Side-chain swaps in a minibinder against a SUKH-3 protein

The target was a SUKH-3 domain-containing protein from a Clostridiaceae bacterium, possibly a single domain of it: MNQNTINRLLYAGWHHNRKININSIKQKYNQIGLEMPNNVEQFLIEFGMIKIDAPDKKYYDVDFNPFKAIGDYFDSDYFRECLIEYGVNDMVYPIGEARQSNLIVLMTEQNVFYCFTDGCLVKVGDCIEDMLDCLVGECRKEEIILN

The starting design was a helical minibinder of 94 residues: DEIDLWDFLFKALRLVREPKERLRKAGEFDPEEREEVRKDLREYRDALKDFIKNRPDEMDDEQRRIARKAYKKIRKLMKLLGFEDDFDDDFDDI

A model of the two together, with the target as the first chain:
């Protein structure tokens, strides 16, 4: 990871070997009909509930809060229907929000990370480190997926 | 500082996504939520139309493509929700 990515994560409360209890997040997943995959579980244990603010607009904000990403109305079938149009057939899991809650951050079982809103799918990483350099460090370019 | 056009476009598409999720889960809006959605859709439709028709040079090709998509999705959602009375007199096929 880039040093700026690390610095922003540390400022937001991340540290090496961070582990949080995610039982309430797993319960929320179950309530909406999702079974949390192991890689999503491991991601949320380390990075879950971290909010990276952007008060001076120099960087963009990211909030790894699955409760906000799910909200009251998350519908996994809706997201699958949308993403199929972009050639993404994998199951996706809500892990947070980006860009003032305008984008939902989604993760697959294959460690592919997307930002999505209806009409635009953005690939932001093929691993955790690349996603963090993209969304937090802003030193790795995202890919807007055409359809 | 400068206005981030991508944040504007992403917000426009969020205004499509959130009401669709709400309808799929609950089947309808309460009246206060419905009126708020109506106002937001009108505002972003008008802003998108202005960018597309009057300010295309302020967008790159990708942003213009997304702006046109957002405009079409907003109008489709407004029709679905019964807000056709809010359609202006201008031709909206862009």
């Amino acid at each position: 990871m880039n040093q700026n990515t690390i610095n922003r994560l540390l400022y937001a409360g991340w540290h090496h070997n961070r582990k949080i209890n995610i039982n309430s997040i797993k319960q929320k997943y179950n309530q909406i009909g999702l079974e949390m995959p192991n890689n999503v579980e491991q991601f949320l244990i380390e990075f879950g509930m971290i909010k990276i603010d952007a008060p001076d607009k120099k960087y963009y904000d990211v909030d790894f809060n699955p409760f906000k990403a799910i909200g009251d109305y998350f519908d996994s079938d809706y997201f699958r229907e949308c993403l199929i149009e972009y050639g993404v057939n994998d199951m996706v899991y809500p892990i947070g929000e980006a860009r003032q809650s305008n984008l939902i951050v989604l993760m697959t079982e294959q460690n592919v990370f997307y930002c999505f809103t209806d009409g635009c799918l953005v690939k932001v990483g093929d691993c955790i480190e690349d996603m963090l350099d993209c969304l937090v460090g802003e030193c790795r370019k995202e890919e807007i997926i055409l359809n | 500082d400068e206005i981030d056009l991508w944040d504007f476009l992403f917000k426009a598409l969020r205004l499509v996504r959130e009401p669709k999720e709400r309808l799929r889960k609950a089947g309808e809006f309460d009246p206060e939520e419905r009126e708020e959605v109506r106002k937001d859709l009108r505002e972003y439709r008008d802003a998108l139309k202005d960018f597309i028709k009057n300010r295309p040079d302020e967008m790159d090709d990708e942003q213009r493509r997304i702006a046109r998509k957002a405009y079409k999705k907003i109008r489709k959602l407004m029709k679905l929700l019964g807000f056709e009375d809010d359609f202006d007199d201008d031709f909206d096929d862009i």

The site on the target included an aromatic and acidic patch (Tyr73, Asp75, Tyr78, Phe79, Glu81), a stretch from Arg99 to Ile104, and a turn running from Thr117 to Cys120. The binder laid its first helix across these, while its third helix met the turn and the target's C-terminal tail. All structures, and all verdicts on whether a swap helped, hurt or left binding alone, came from computation rather than measurement. Each round made one swap in the binder and compared it with the running best, initially the starting design.

Round 1 tried Arg24Asn in the first helix, and the design ranked worse. Arginine had formed salt bridges with the target's Asp75 and Glu81 and rested against Tyr78. Asparagine only grazed that tyrosine, and binder residues 13 and 17 also lost contacts. A short, neutral side chain probably could not replace one with the reach and charge to engage both acids.

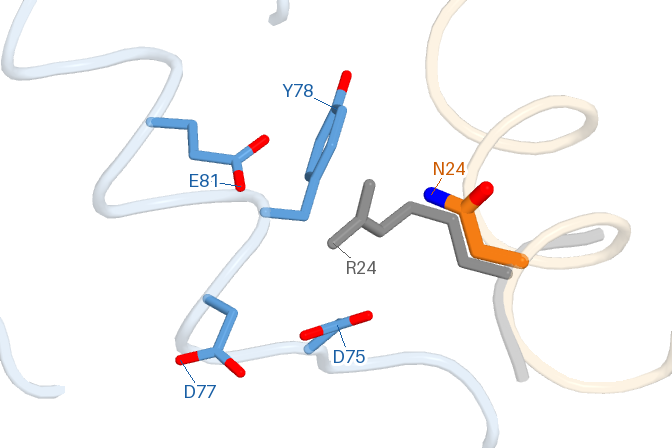
Arg24Asn near the target's Asp75, Asp77, Tyr78 and Glu81, with the old side chain in gray, the new one in orange and target residues in blue. These views use one predicted model apiece and draw its polar contacts as dashes; a bond that most other predictions lack is treated as absent in the text.

In round 2, Lys11Phe, also in the first helix, gave a poorer predicted binder. Both side chains lay against the target's Asn102, while the binder's Arg17 gave up Ile104 for Phe79 and a hydrogen bond to Thr117. These contacts offered no clear explanation, although an aromatic ring may be a poor match for so polar a neighbor.

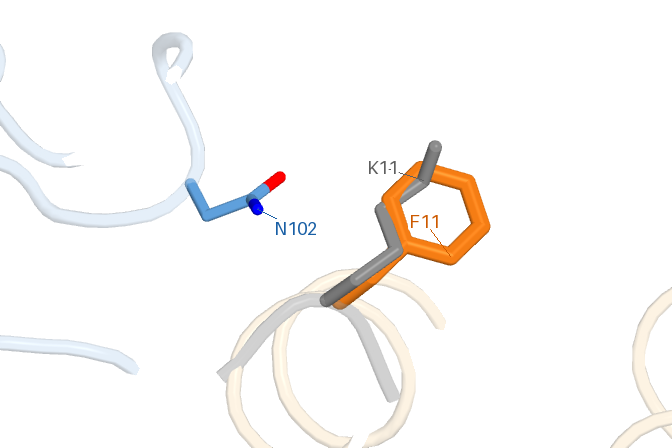
Lys11Phe beside the target's Asn102.

Round 3 made Glu21Leu, further along that helix, which was predicted to be advantageous. Glutamate had touched the target's Tyr73, Tyr78 and Phe79, whereas leucine in this model touched only Tyr78. The binder's Arg17 left Asp118 and gained hydrogen bonds to Thr117 and the backbone of Asn102. Plausibly, a hydrocarbon side chain suited these rings better than a carboxylate, which is costly to shield from water and was close to the target's Asp75. This design became the running best.

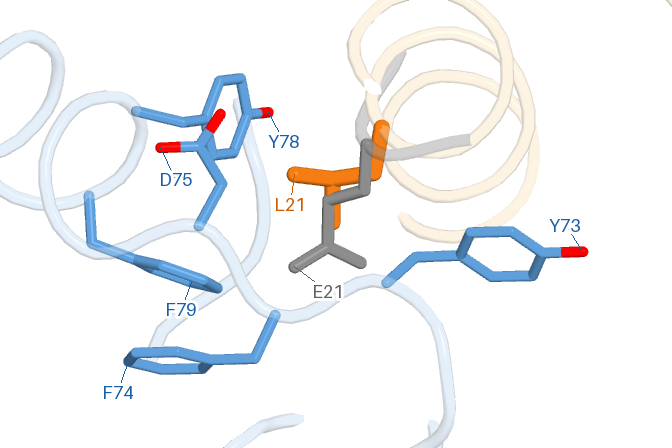
Glu21Leu with the target's Tyr73, Phe74, Asp75, Tyr78 and Phe79.

Next door, the Lys20Val swap of round 4 ranked worse. Lysine had made a salt bridge with the target's Asp118, and valine leaned on Tyr78 instead. The binder's Arg17 also lost both new hydrogen bonds. The nonpolar contact apparently did not replace what lysine had supplied.

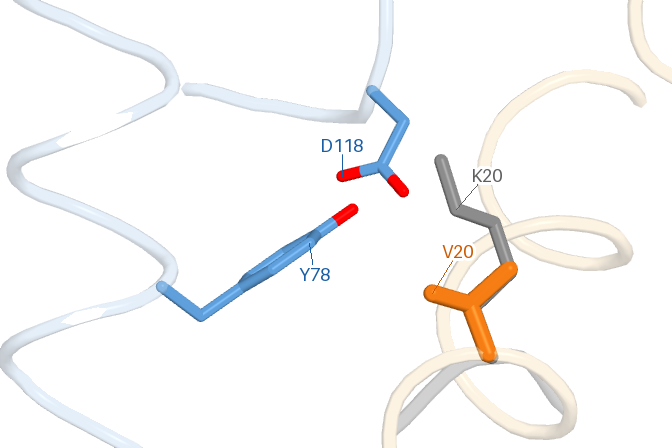
Lys20Val with the target's Tyr78 and Asp118.

Round 5 tested Lys20Tyr, which was predicted to be damaging. The ring likewise settled against the target's Tyr78 in place of the Asp118 salt bridge, and the binder's Arg17 lost its bond to the Asn102 backbone. A larger neutral residue was thus no substitute either.

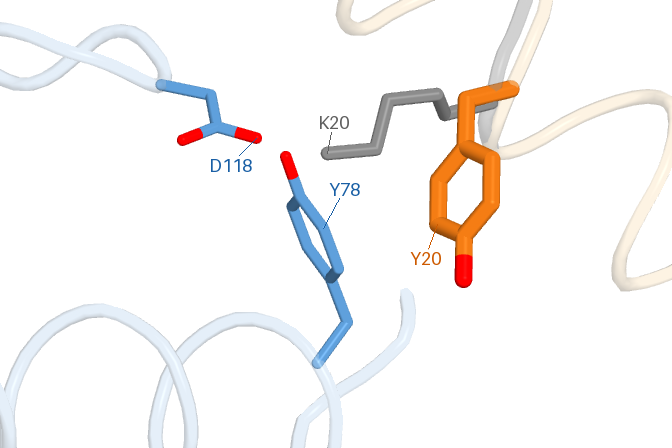
Lys20Tyr with the target's Tyr78 and Asp118.

Glu2Lys, in round 6, left the ranking about the same. In the binder's opening loop, glutamate had only brushed the target's Lys57, and lysine found no lasting partner. The charge reversal was probably too peripheral to matter.

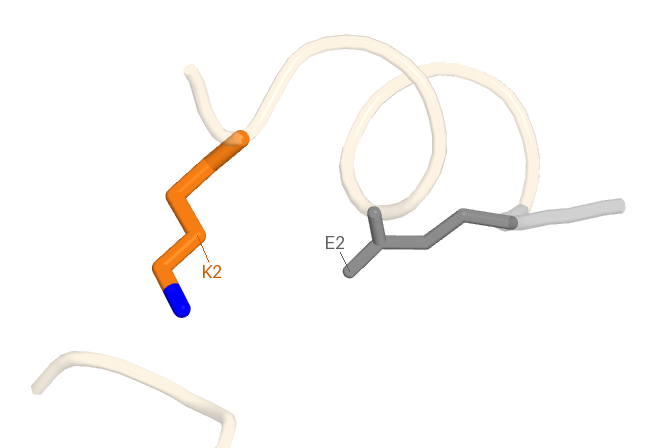
Glu2Lys, with the old binder laid onto the new pose and no target residue close enough to draw.

Round 7 introduced Lys20Arg, and the result was a poorer predicted binder. Arginine kept the salt bridge with the target's Asp118, so the contacts did not account for the decline. Together with valine and tyrosine, it suggested that positive charge alone was insufficient, and that lysine's slim, flexible shape may also have counted.

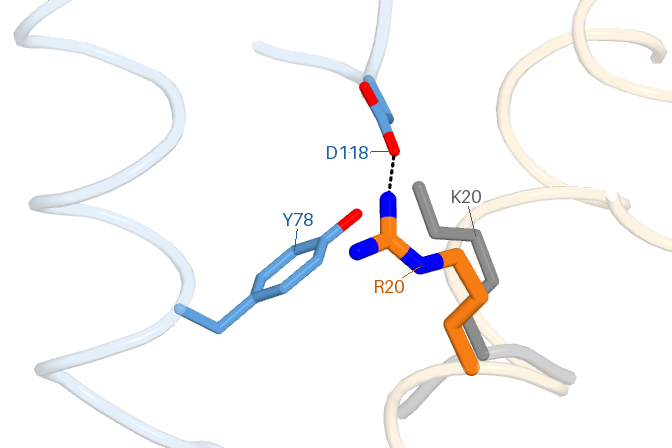
Lys20Arg with the target's Tyr78 and Asp118.

In round 8, Glu62Lys in the third helix was predicted to be tolerated. A glancing contact with the target's Ile144 gave way to packing against Leu146, and the binder's Leu21 picked up Phe79. Neither tail residue offered a charge to pair with, which may explain the indifference. The running best kept its glutamate.

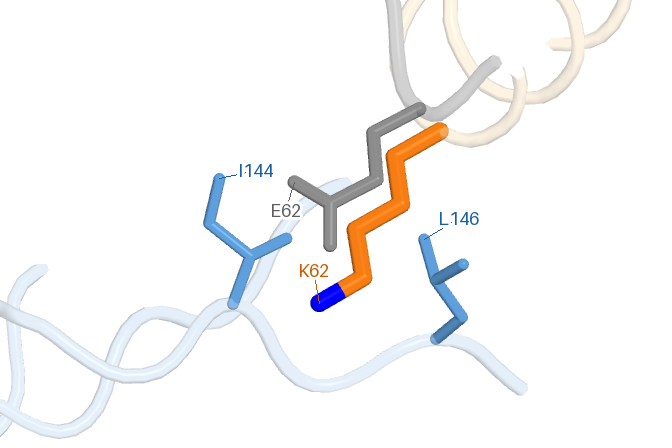
Glu62Lys near the target's Ile144 and Leu146.

Round 9 made Leu13Gly in the first helix, and it ranked better. Leucine had pressed against the target's Thr117, Asp118 and Gly119. With glycine, the two main chains formed a hydrogen bond at Asp118. The binder's Phe10 gained packing and a backbone hydrogen bond with Thr117, and its Val16 met Asp118, although Arg17 and Lys69 lost hydrogen bonds. Glycine usually destabilizes a helix, but here the missing side chain seems to have let the helix sit closer to the turn. The running best now carried Leu21 and Gly13.

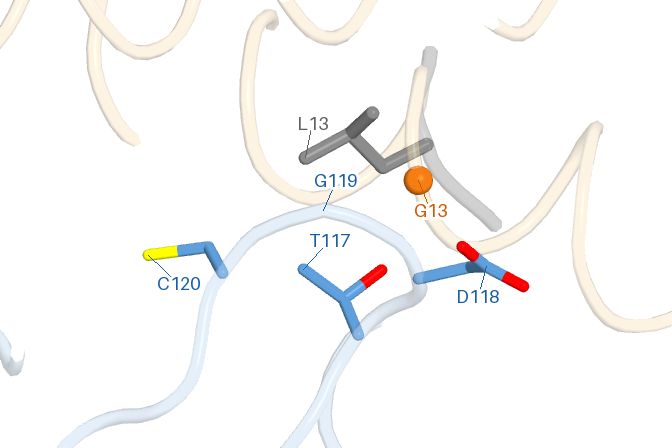
Leu13Gly against the target's Thr117, Asp118, Gly119 and Cys120.

With Arg22Ile, in round 10, the design ranked far worse. This first-helix arginine had both stacked against the target's Tyr73 and hydrogen-bonded to it. A short, branched isoleucine is ill suited to that double role, but the complex could not be modelled reliably, so the cause remained uncertain.

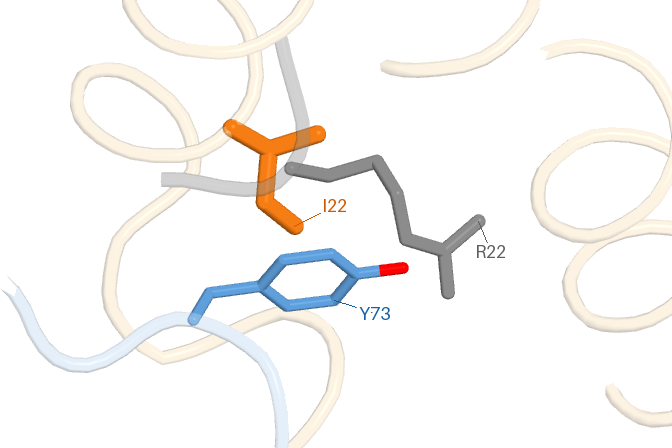
Arg22Ile beside the target's Tyr73.

Round 11 brought Glu33Gln in the second helix, with little change in predicted binding. Neither residue held any contact with the target. The hydrogen bond from the binder's Arg22 to the target's Tyr73 disappeared, suggesting that this bond alone did not explain the previous round.

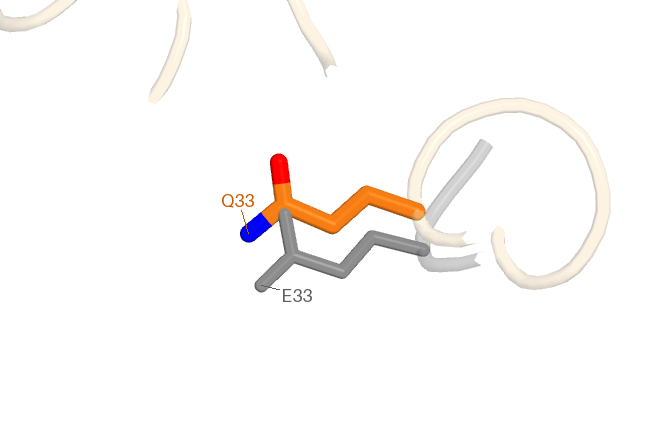
Glu33Gln, with no target residue close enough to draw.

Phe10Tyr was predicted to be tolerated in round 12. From the first helix, either ring packed against the target's Arg99, Leu103, Thr117 and Val122, and the backbone bond to Thr117 persisted. Tyrosine also reached Cys120. The pocket apparently had room for a hydroxyl without rewarding it, and phenylalanine stayed.

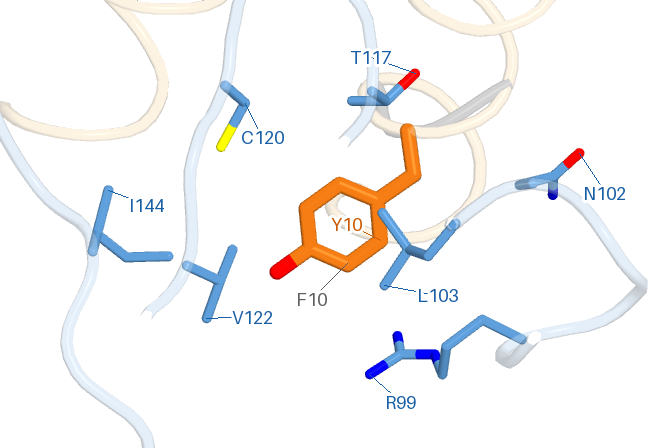
Phe10Tyr among the target's Arg99, Asn102, Leu103, Thr117, Cys120, Val122 and Ile144.

Round 13 tried Ile3Val, which ranked about level with the running best. This opening-loop position had no steady hold on the target before or after, so trimming one carbon presumably cost nothing.

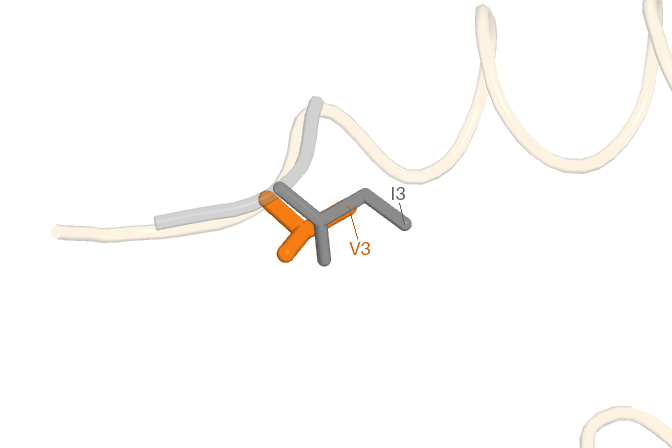
Ile3Val, with no target residue close enough to draw.

In round 14, Gly13Ala produced a far poorer predicted binder. Alanine touched the target's Thr117 and Asp118, but the main-chain hydrogen bond was gone. Elsewhere the binder's Arg17 lost Ile104, Leu21 lost Asp75, and Lys73 lost its salt bridge to Asp118. Since both leucine and alanine trailed glycine, the close approach probably required having no side chain at all. Size alone did not explain why one methyl group cost so much.

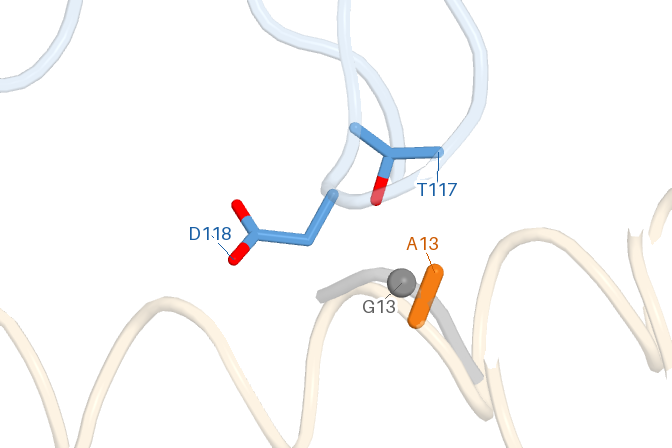
Gly13Ala against the target's Thr117 and Asp118.

Round 15 made Phe51Tyr in the second helix and was neutral in the prediction. Neither ring engaged the target, leaving the new hydroxyl no evident role in binding.

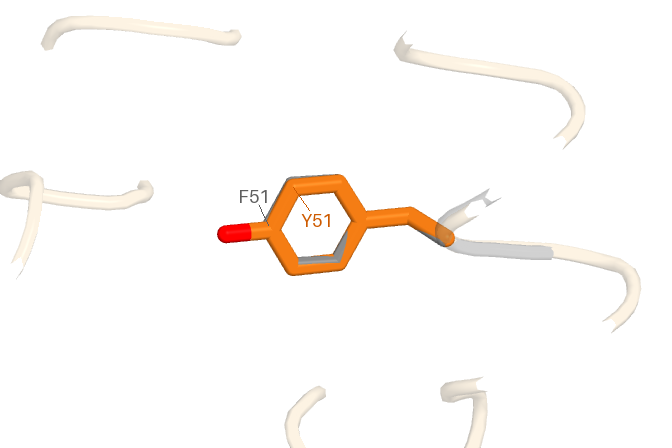
Phe51Tyr, with no target residue close enough to draw.

Glu62Lys returned in round 16, now alongside Gly13, and again ranked about the same. As before, the side chain exchanged the target's Ile144 for Leu146, apparently an even trade.

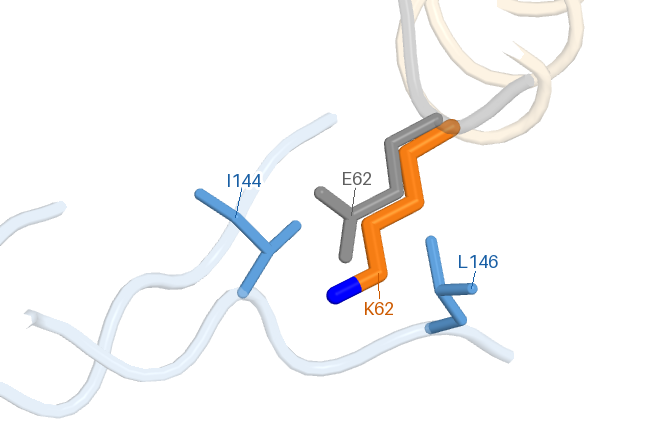
Glu62Lys in the Gly13 design, near the target's Ile144 and Leu146.

In round 17, Asp4Thr in the opening loop was predicted to be tolerated. Aspartate's hydrogen bond to the target's Tyr60 gave way to a faint touch on Arg99. Such a bond at the rim competes with water and probably contributed little. The swap was not kept.

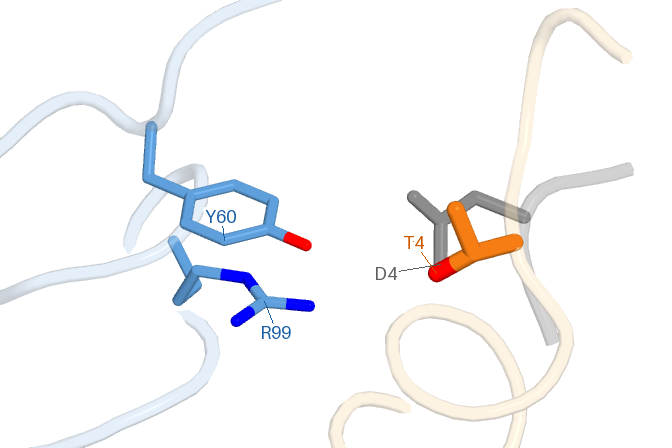
Asp4Thr near the target's Tyr60 and Arg99.

The best design overall came from round 9 and differed from the start only by Glu21Leu and Leu13Gly. It ranked far better than the starting design, and its interface was predicted with confidence. Its sequence was: DEIDLWDFLFKAGRLVREPKLRLRKAGEFDPEEREEVRKDLREYRDALKDFIKNRPDEMDDEQRRIARKAYKKIRKLMKLLGFEDDFDDDFDDI

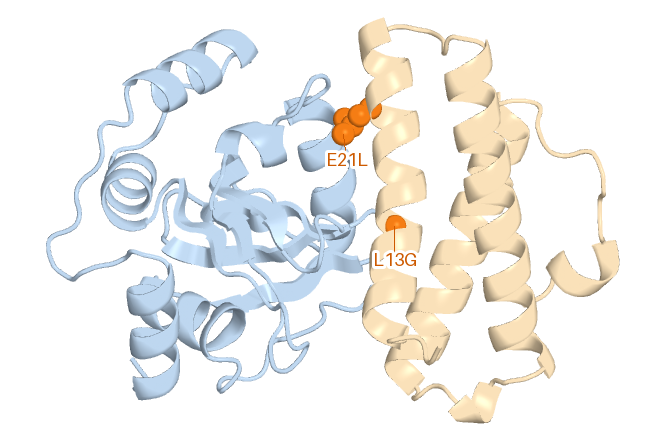
The whole final complex, with the target in pale blue, the binder in pale orange and the positions changed from the start as orange spheres.

Against this target, the predictions favored an interface carried mainly by the binder's first helix. Position 13 called for glycine, allowing main-chain contact with the target's Asp118. Position 21 did better with leucine than glutamate, and in the final model it lay among the target's Tyr73, Asp75, Tyr78 and Phe79. Around these, the preferred residues were long and basic: Arg24 for the target's Asp75 and Glu81, Arg22 for Tyr73, Lys20 for Asp118 and Lys11 beside Asn102. Position 10 accepted either phenylalanine or tyrosine. The binder's Trp6, Asp7, Arg14, Arg17 and Lys73 also made contacts but were never varied, while the swaps at 2, 3, 4, 33, 51 and 62 made little difference. The predictions argued most strongly against alanine at 13 and isoleucine at 22, and also against asparagine at 24, phenylalanine at 11, and replacing Lys20 with valine, tyrosine or even arginine.